The target is a type 1 (blue) copper domain-containing protein from Gammaproteobacteria, a member of a family of small proteins best known for carrying electrons.

Target sequence: MPNKSRARFITSIFILAFSFGVAQAGEHEIGMAGWEFNPAELTITAGETVVWYNDDDTNHDIAFEIEFENAPTLEKPHKVRSTKRYAMTFNQPGIYRYTCKIHRDYDMKGVIIVKEADK

The site combines a few apolar residues (Met32, Ala33, Trp35, Tyr106) with many acidic ones (Glu29, Glu36, Asp55, Asp56, Asp57, Asp105). The binder is a nanobody, numbered sequentially along the chain shown.

Starting binder: QVQLQESGGGLVQAGGSLRLSCAASGNISSDYIAGWYRQAPGKERELVAGIKSPDNTKYADSVKGRFTISRDNAKNTVYLQMNSLKPEDTAVYYCAVIEYNPRGPNRFYIYWGQGTQVTVSS

Predicted complex (target, then binder):
Amino acid sequence: MPNKSRARFITSIFILAFSFGVAQAGEHEIGMAGWEFNPAELTITAGETVVWYNDDDTNHDIAFEIEFENAPTLEKPHKVRSTKRYAMTFNQPGIYRYTCKIHRDYDMKGVIIVKEADK
Amino acid sequence: QVQLQESGGGLVQAGGSLRLSCAASGNISSDYIAGWYRQAPGKERELVAGIKSPDNTKYADSVKGRFTISRDNAKNTVYLQMNSLKPEDTAVYYCAVIEYNPRGPNRFYIYWGQGTQVTVSS
């Protein structure tokens, strides 16, 4: 938790929303542990957000095979330390392949498939 | 609740062998990944070997050909056979059981052992 020392309302508002598992529309989770992303293949709609969580005691990173927007690349991967997270919003349809550069010898990779938004 | 107990560490001369064991107790899903990690002084913990099934094992490049991970499902025990040991293999070795997400569909939960010291003298 954060987190914050706003003691007056800590238990009533945020806990209820989080406790009831109200899914944030357009937000998807990917775990990282060992040599795997879970899920390794994720299909989302353009405009949606992916959040990677490092569930491991080792570092993992995220590096996309192609350059787009501000996405991390093999030359400039984004390291996610133990217990931390990283989020990206995907605005353009396409197939986005990525890897954990730290664990390339284990073939640790994933793919985000982004479909057009329904109109 | 899962508990992991490592054994088999110790002091060995370079070129020697050790076999680490990790006995798991408690309720483990049938679909888990087992792994051995290690952490040397002043370094970050690193994955050394992992196993999903007898035909699905992974190794760090630094240990390939020298280390073999295996699992005995009847005993809920994971092994790491370490041959041709080098001083660079000196570390605390941790057993890990990695389960697919008890808190949501797309995340992991990891159980850790307490660690066992391996010291390789030249």
């Amino acid at each position: 938790m954060p987190n914050k020392s706003r003691a007056r309302f800590i238990t009533s508002i945020f806990i209820l929303a989080f406790s009831f598992g109200v899914a944030q529309a357009g937000e998807h989770e990917i775990g990282m542990a060992g040599w795997e992303f879970n899920p390794a293949e994720l299909t989302i709609t353009a405009g949606e957000t992916v959040v990677w969580y490092n569930d491991d005691d080792t570092n993992h990173d995220i590096a996309f095979e192609i350059e787009f927007e501000n996405a991390p690349t093999l030359e400039k991967p984004h390291k996610v330390r133990s217990t931390k997270r990283y989020a990206m919003t995907f605005n353009q349809p396409g197939i986005y392949r990525y890897t954990c550069k730290i664990h390339r010898d284990y073939d640790m990779k994933g793919v985000i498939i982004v479909k057009e938004a329904d109109k | 609740q899962v508990q992991l107990q490592e054994s088999g560490g110790g002091l060995v001369q370079a070129g020697g062998s050790l076999r680490l064991s990790c006995a798991a107790s408690g309720n483990i899903s049938s679909d888990y990944i087992a792994g051995w990690y290690r952490q040397a002084p002043g370094k970050e913990r690193e994955l050394v070997a992992g196993i999903k099934s007898p035909d699905n094992t992974k190794y760090a490049d630094s240990v390939k050909g020298r280390f073999t991970i295996s699992r005995d499902n009847a005993k809920n025990t994971v092994y790491l056979q370490m041959n041709s040991l080098k001083p660079e293999d000196t570390a605390v070795y941790y057993c890990a059981v990695i389960e697919y997400n008890p808190r949501g569909p797309n995340r992991f939960y990891i159980y850790w052992g307490q660690g066992t010291q391996v010291t390789v003298s030249s």

In the starting model, the binder's Phe108, in CDR3, lies against the target's Gly31, Met32, Ala33, Glu36, Asn38 and Asp55. Beside it, Arg107 forms a salt bridge with Asp55. Ile33 in CDR1 and Lys52 and Lys58 in CDR2 gather around Trp35, and framework residues Leu47, Ala60 and Asp61 hold the Tyr106 end. Structures and outcomes alike are computed, not measured. Each mutant is compared with the working design, the best one so far.

## Phe108Leu

What is Phe108Leu, a swap in the middle of CDR3, likely to do to binding?

Likely diminish it, by the prediction, so the working design stays as it is. Phe108 packs against Gly31, Met32, Ala33, Glu36, Asn38 and Asp55 of the target. Leu108 keeps its backbone hydrogen bond to Asp55 but no longer packs on Gly31 or Asp55, and the binder's Tyr37 loses its contacts with Asp56 and Thr58. Probably the smaller, non-aromatic side chain fills the site less well.

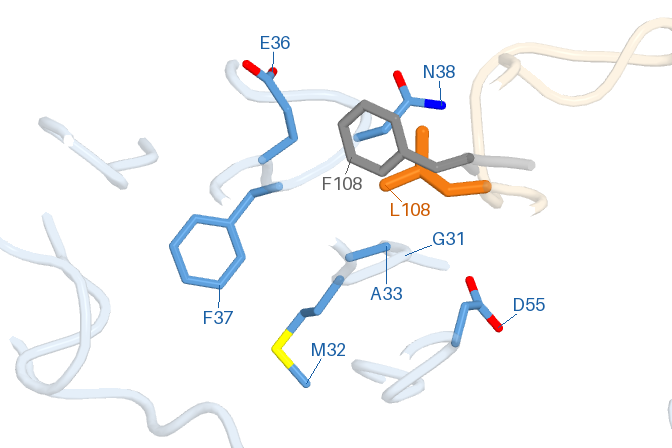
Phe108Leu in close-up, with the old side chain in gray, the new one in orange and target residues including Met32, Ala33 and Asp55 in blue. Each close-up shows one of several predicted models, with close polar atoms joined by dashes; the text follows the consensus of the predictions, so the two can differ.

## Tyr59Glu

Is the Tyr59Glu mutant, changed in CDR2, a stronger binder?

No, it is predicted to bind about as well, and the swap is not carried forward. Tyr59 only grazes the target's Asp105 and Tyr106, and Glu59 does the same. Elsewhere, Tyr37 loses its contacts with Asp56, and Tyr100 its hydrogen bond to Glu36. A position this lightly engaged probably has little say in binding, even when its charge changes.

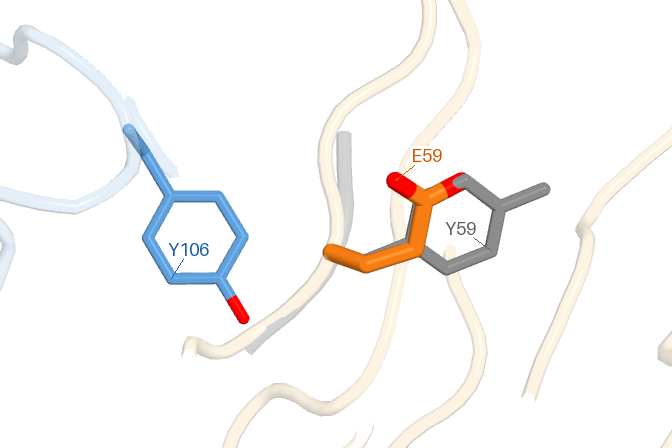
Tyr59Glu in close-up, with the target's Tyr106.

## Phe108Tyr

How does the Phe108Tyr mutant, which adds a hydroxyl to the CDR3 aromatic, fare against the target compared with the working design?

It fares far worse in the prediction, and Phe108 stays. Tyr108 does gain a hydrogen bond to the target's Glu36, and it still packs on Gly31, Met32, Ala33 and Asn38, with its backbone bonded to Asp55. It gives up packing on Glu36 and Asp55. The likely lesson is that a polar group is costly in this partly apolar spot, and one new hydrogen bond need not repay it.

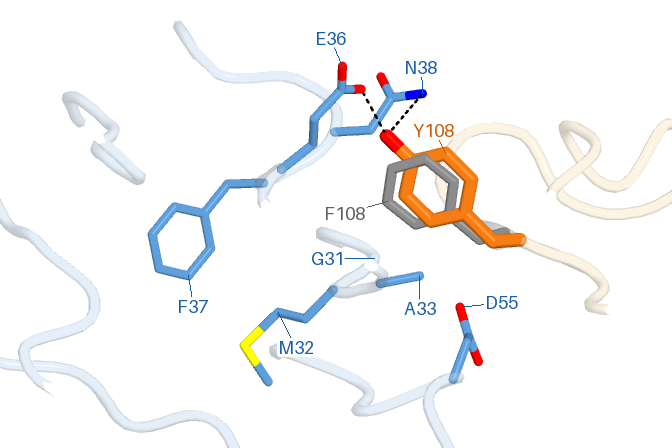
Phe108Tyr in close-up, with target residues including Glu36, Asn38 and Asp55.

## Ile98Val

Identify the impact of Ile98Val, a swap early in CDR3, on the predicted binding strength.

Predicted binding strength decreases, so the working design is unchanged. Ile98 lightly touches the target's Ala33 and Gly34; Val98 reaches only Ala33. Tyr37 also loses its hydrogen bond to Asp56 and its packing there. Valine is slightly smaller than isoleucine, and that missing bulk may be enough to loosen the fit.

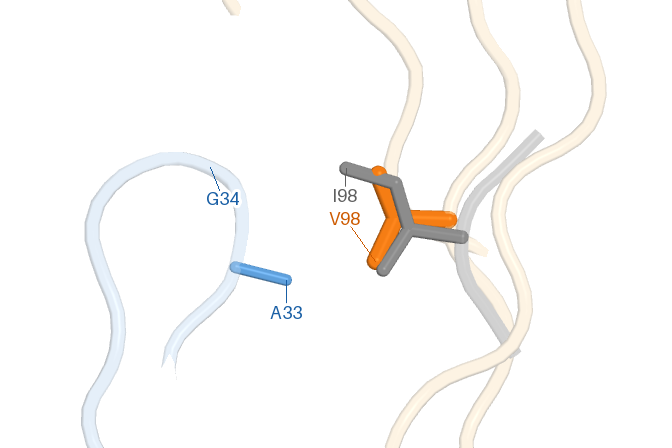
Ile98Val in close-up, with the target's Ala33 and Gly34.

## Gly50Ser

What would you expect if Gly50Ser were applied in CDR2 and the mutant then tested against the target?

Expect much weaker binding, on the model's evidence; the swap is dropped. Gly50 sits lightly against the target's Trp35, while Ser50 holds no steady contact and the whole pose shifts. Ile33 loses Trp35, Tyr37 trades its packing on Asp56 for Trp35, and Glu44 loses its hydrogen bond to Asn59. Even a small side chain is probably too much at this close approach.

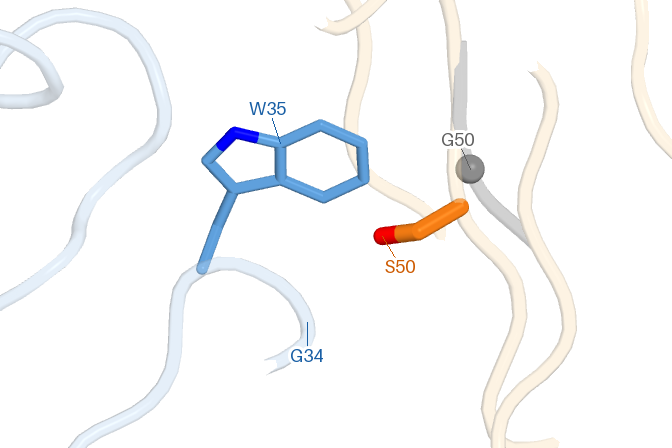
Gly50Ser in close-up, with the target's Gly34 and Trp35.

## Arg107Phe

What's Arg107Phe, which puts an aromatic where CDR3 has a positive charge, likely to do to binding?

Likely diminish it, according to the prediction, and Arg107 is kept. Arg107 packs on the target's Tyr53 and Asp55, forms a salt bridge with Asp55 and bonds through its backbone to Asn38. Phe107 has none of these and packs on Glu29 instead. Tyr37 loses Asp56, and Glu44 its salt bridge with Arg81. An uncharged ring cannot replace arginine's charge pairing with Asp55, which plausibly accounts for the loss.

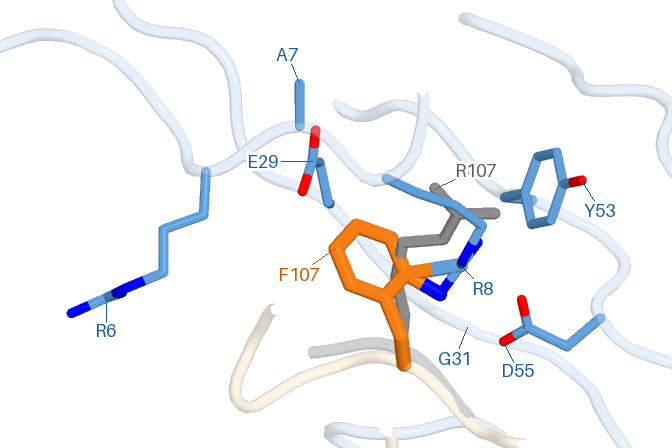
Arg107Phe in close-up, with target residues including Glu29, Tyr53 and Asp55.

## Asn56Asp

Is the Asn56Asp mutant, altered in CDR2, a stronger binder?

No, the prediction has it binding about as well, and the working design carries on without it. Neither Asn56 nor Asp56 of the binder has a steady contact with the target. The swap adds a negative charge, but apparently too far from the interface to matter much.

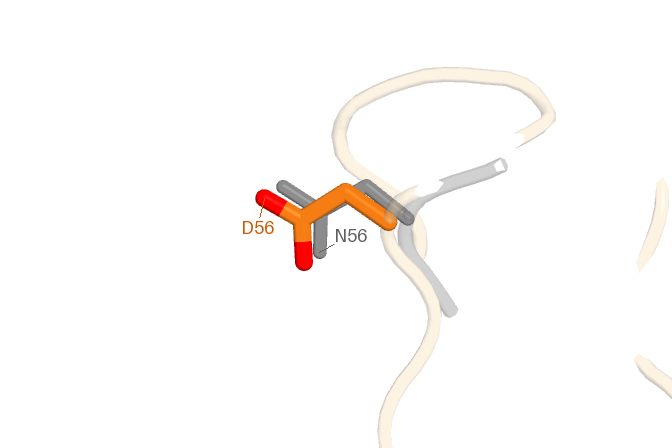
Asn56Asp in close-up, where no target residue is close enough to be drawn.

## Phe108Trp

How does the Phe108Trp mutant, with a larger aromatic in CDR3, fare compared with the working design?

It is predicted to fare far worse, so phenylalanine remains. Trp108 still packs on the target's Gly31, Met32, Ala33, Asn38 and Asp55 and keeps the backbone hydrogen bond to Asp55, losing only Glu36. Tyr37 lets go of Asp56, and Glu44 of Arg81. These losses look modest beside the size of the drop; perhaps the bulkier ring fits only under strain.

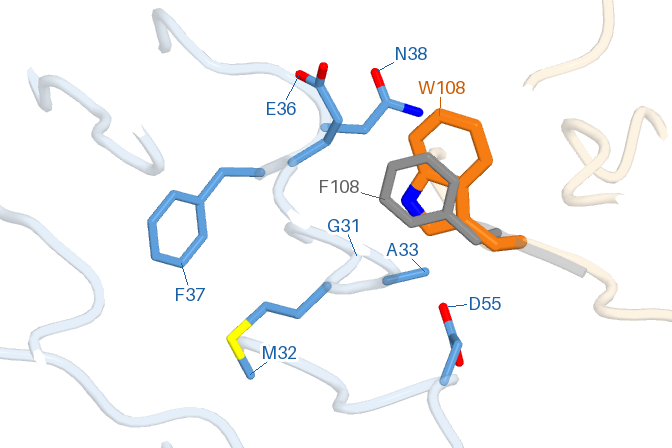
Phe108Trp in close-up, with target residues including Gly31, Met32 and Glu36.

## Ile98Gln

Identify the impact of Ile98Gln, which makes this CDR3 position polar, on the predicted binding strength.

Predicted binding strength falls sharply, and Ile98 stays in place. Oddly, Gln98 packs on the target's Ala33 more firmly than Ile98, which only touches it. The one listed loss is Tyr37's packing on Asp56. The contacts therefore don't explain the result, though a polar side chain against apolar Ala33 is a plausible mismatch.

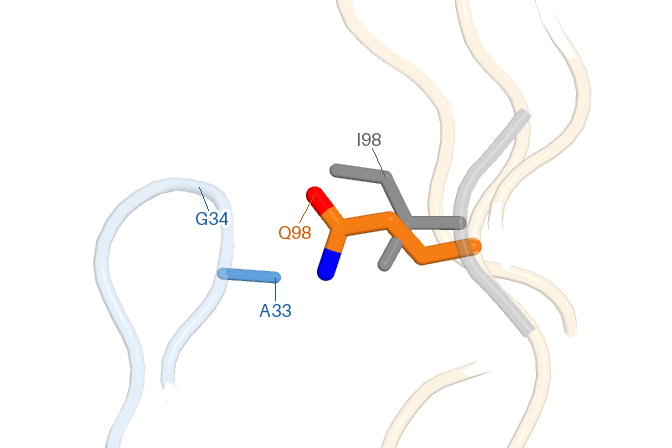
Ile98Gln in close-up, with the target's Ala33 and Gly34.

## Ile33Arg

What would you expect if Ile33Arg, a swap from apolar to positively charged in CDR1, were tested against the target?

Expect stronger binding, by the prediction; Arg33 joins the working design. Ile33 packs on the target's Trp35. Arg33 keeps that contact, adds packing on Glu36 and forms a salt bridge with it. The costs are Glu44's salt bridge with Arg81 and Tyr100's hydrogen bond to Glu36. A positive charge beside an acidic residue probably tips the balance.

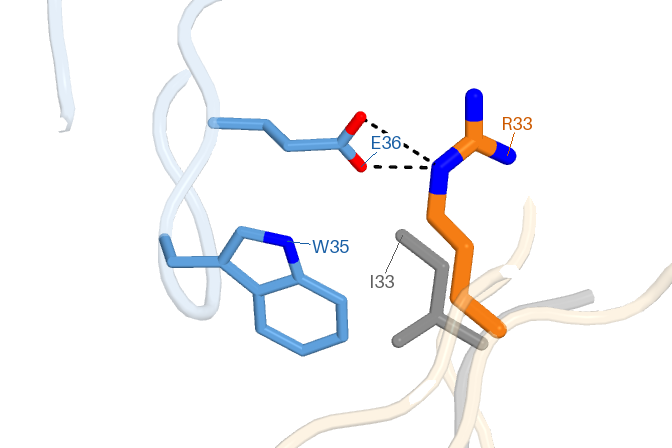
Ile33Arg in close-up, with the target's Trp35 and Glu36.

## Tyr100Val with Ile110Met

What are Tyr100Val and Ile110Met, two CDR3 swaps made together, likely to do to binding?

Likely enhance it, the prediction says, and both enter the working design. Tyr100 packs on the target's Asn38, which Val100 only skims. Met110 packs on Asp56 just as Ile110 does. Arg33 loses its packing on Glu36, and Tyr37 its hydrogen bond to Asp56. None of this accounts for the gain, and since the swaps came as a pair, neither can be credited alone.

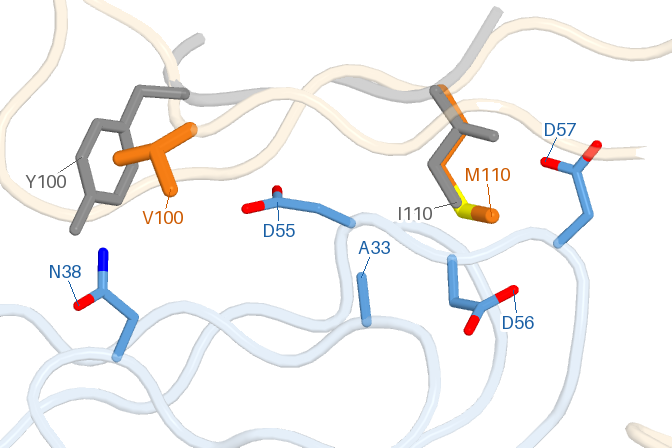
Ile110Met and Tyr100Val in close-up, with target residues including Ala33, Asn38 and Asp56.

## Gly50Gln

Is the Gly50Gln mutant, with a long polar side chain in CDR2, a stronger binder?

No, it is predicted to be a much weaker one, and Gly50 is retained. Gln50 packs on the target's Trp35, and its side chain bonds to that residue's backbone and to Glu36. Tyr37 and Lys58 gain contacts too. Yet Arg33 loses its packing on Trp35, and Leu47 loses both its packing on Tyr106 and its backbone hydrogen bond there. The added bulk probably displaces neighbors that matter more.

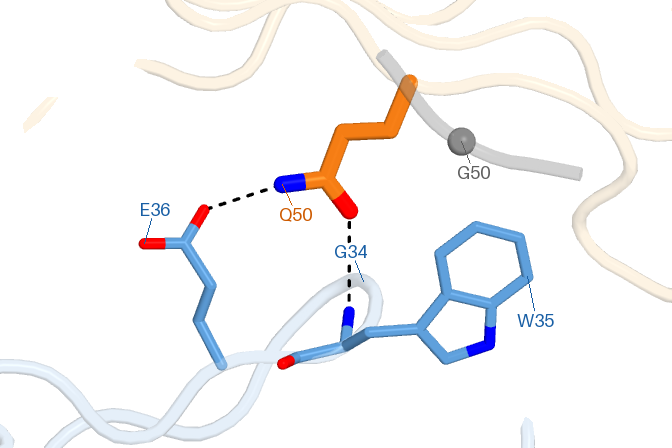
Gly50Gln in close-up, with the target's Gly34, Trp35 and Glu36.

## Gly104Asn

How does the Gly104Asn mutant, which gives a bare CDR3 position a polar side chain, fare against the working design?

It fares better in the prediction, and Asn104 is carried forward. Gly104 has no steady contact, whereas Asn104 forms a hydrogen bond with the target's Glu29. Ile98 now packs on Ala33, and Pro105 gains a backbone hydrogen bond to Asn38, while Asn106 loses its contacts with Asn38 and Leu47 its packing on Gly34. The likely benefit is a polar partner for Glu29.

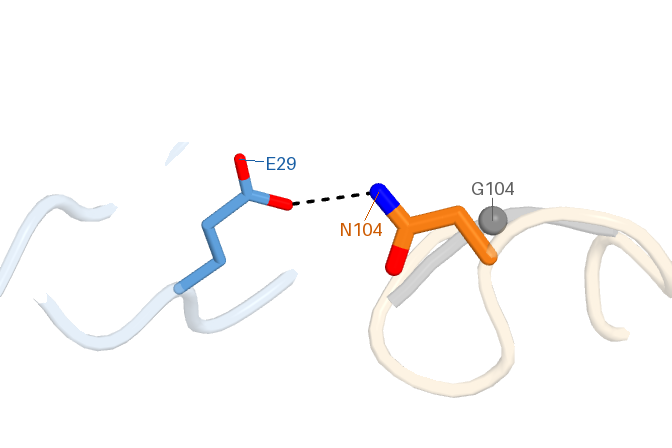
Gly104Asn in close-up, with the target's Glu29.

## Tyr59Thr

Identify the impact of Tyr59Thr, a much smaller side chain in CDR2, on the predicted binding strength.

Predicted binding strength is essentially unaffected, and the working design keeps Tyr59. The tyrosine brushes the target's Asp105 and Tyr106; Thr59 brushes only Tyr106. Little is lost because little was there, which suggests the ring's bulk isn't needed here.

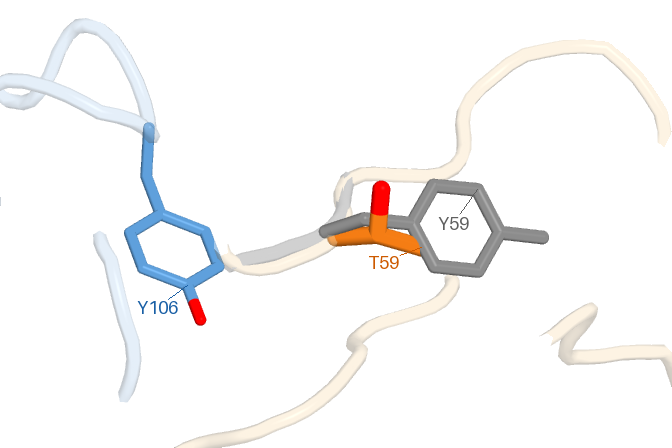
Tyr59Thr in close-up, with the old binder laid onto the new pose and the target's Tyr106.

## Asn104Leu with Phe108Val

What would you expect if Asn104Leu and Phe108Val were applied together in CDR3 and the mutant tested?

Expect much weaker binding, as modelled; neither swap is kept. Leu104 merely grazes the target's Glu29, without the hydrogen bond Asn104 makes. Val108 retains its backbone hydrogen bond to Asp55 and packs there, but leaves Gly31, Met32, Ala33 and Asn38. Lost polarity at one position and lost size at the other could both contribute; the pair doesn't show how much each costs.

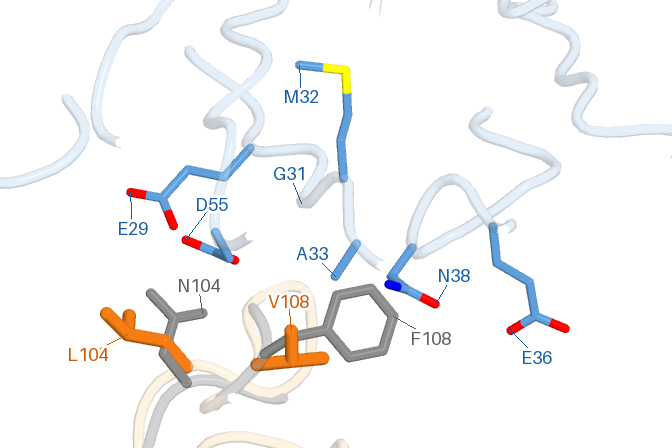
Phe108Val and Asn104Leu in close-up, with target residues including Glu29, Met32 and Asp55.

## Lys58Arg

What's Lys58Arg, which exchanges one positive CDR2 side chain for another, likely to do to binding?

Likely nothing much, by the prediction, so Lys58 stays. Both side chains pack on the target's Trp35 and Tyr106. Arg58 adds a side-chain hydrogen bond to the backbone of Tyr106, while Lys52 loses its packing on Glu36. With charge and main contacts preserved, a similar result is reasonable.

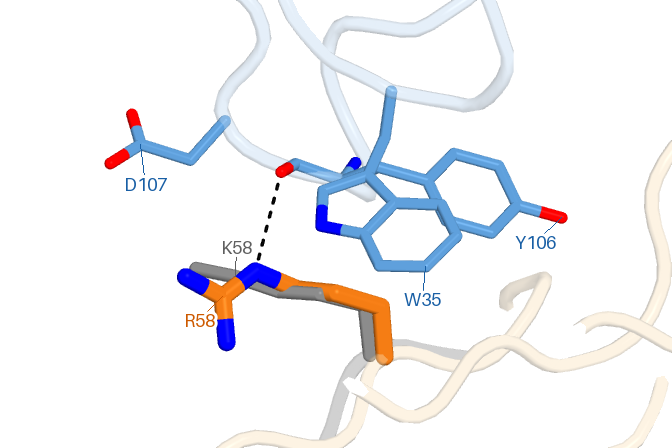
Lys58Arg in close-up, with the target's Trp35, Tyr106 and Asp107.

## Arg107Pro

Is the Arg107Pro mutant, with a rigid, uncharged residue in CDR3, a stronger binder?

No, it is predicted to be far weaker, and the working design is untouched. Arg107 packs on the target's Tyr53 and Asp55 and forms a salt bridge with Asp55. For Pro107 the model settles on no reliable placement, so its contacts can't be read. Proline carries no charge to pair with Asp55, which is probably part of the problem.

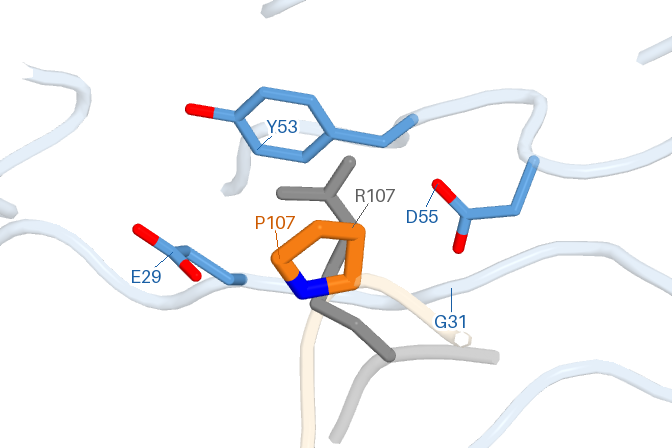
Arg107Pro in close-up, with the target's Glu29, Gly31, Tyr53 and Asp55.

## Asn104Asp with Arg107Ile

How does the mutant carrying both Asn104Asp and Arg107Ile in CDR3 fare compared with the working design?

It fares far worse in the prediction, and both swaps are discarded. Asn104 has its hydrogen bond to the target's Glu29, and Arg107 its salt bridge with Asp55. The mutant's pose is too uncertain to show what replaces them. Asp104 would bring a negative charge toward Glu29, and Ile107 has no charge for Asp55; either could hurt, and the pair can't separate them.

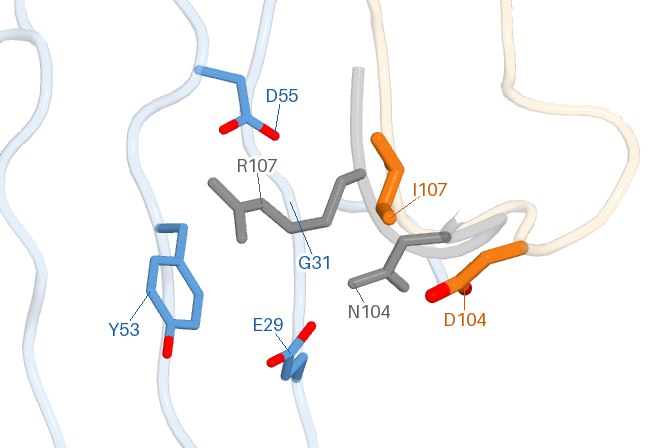
Arg107Ile and Asn104Asp in close-up, with the mutant laid onto the earlier design's pose and the target's Glu29, Gly31, Tyr53 and Asp55.

## What this target wants

The best design overall carries Ile33Arg, Tyr100Val, Gly104Asn and Ile110Met, and is predicted to bind far better than the start.

Final sequence: QVQLQESGGGLVQAGGSLRLSCAASGNISSDYRAGWYRQAPGKERELVAGIKSPDNTKYADSVKGRFTISRDNAKNTVYLQMNSLKPEDTAVYYCAVIEVNPRNPNRFYMYWGQGTQVTVSS

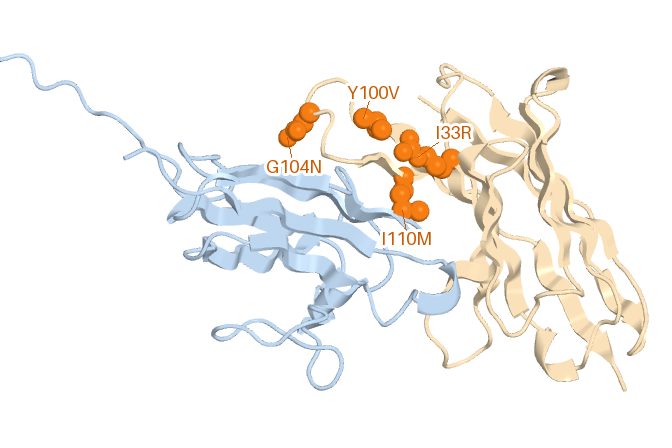
The whole final complex, with the target in pale blue, the binder in pale orange and the side chains that differ from the start as orange spheres.

The predictions favor a binder that answers this site's acidic residues while keeping a snug apolar center. Position 108 wants phenylalanine: leucine, tyrosine and tryptophan all do worse, and valine fails in company with another swap. Position 107 wants arginine facing Asp55, since phenylalanine and proline both weaken predicted binding, as does isoleucine alongside a second swap. Arginine at 33 suits Glu36, and asparagine at 104 suits Glu29; leucine and aspartate at 104 appear only in losing pairs, so the case against them is less certain.

Position 98 favors isoleucine over valine or glutamine. Position 50 is best left as glycine, because both serine and glutamine bring large predicted losses, even where glutamine makes new hydrogen bonds. Valine at 100 and methionine at 110 help as a pair, for reasons the contacts leave open. Positions 56 and 59 tolerate the swaps tried, and 58 accepts lysine or arginine, so they offer room for change but no demonstrated gain.

What to avoid, then, is adding bulk at 50, removing the positive charge at 107, or changing the size or polarity of Phe108. A new hydrogen bond alone is no guarantee of a better predicted binder.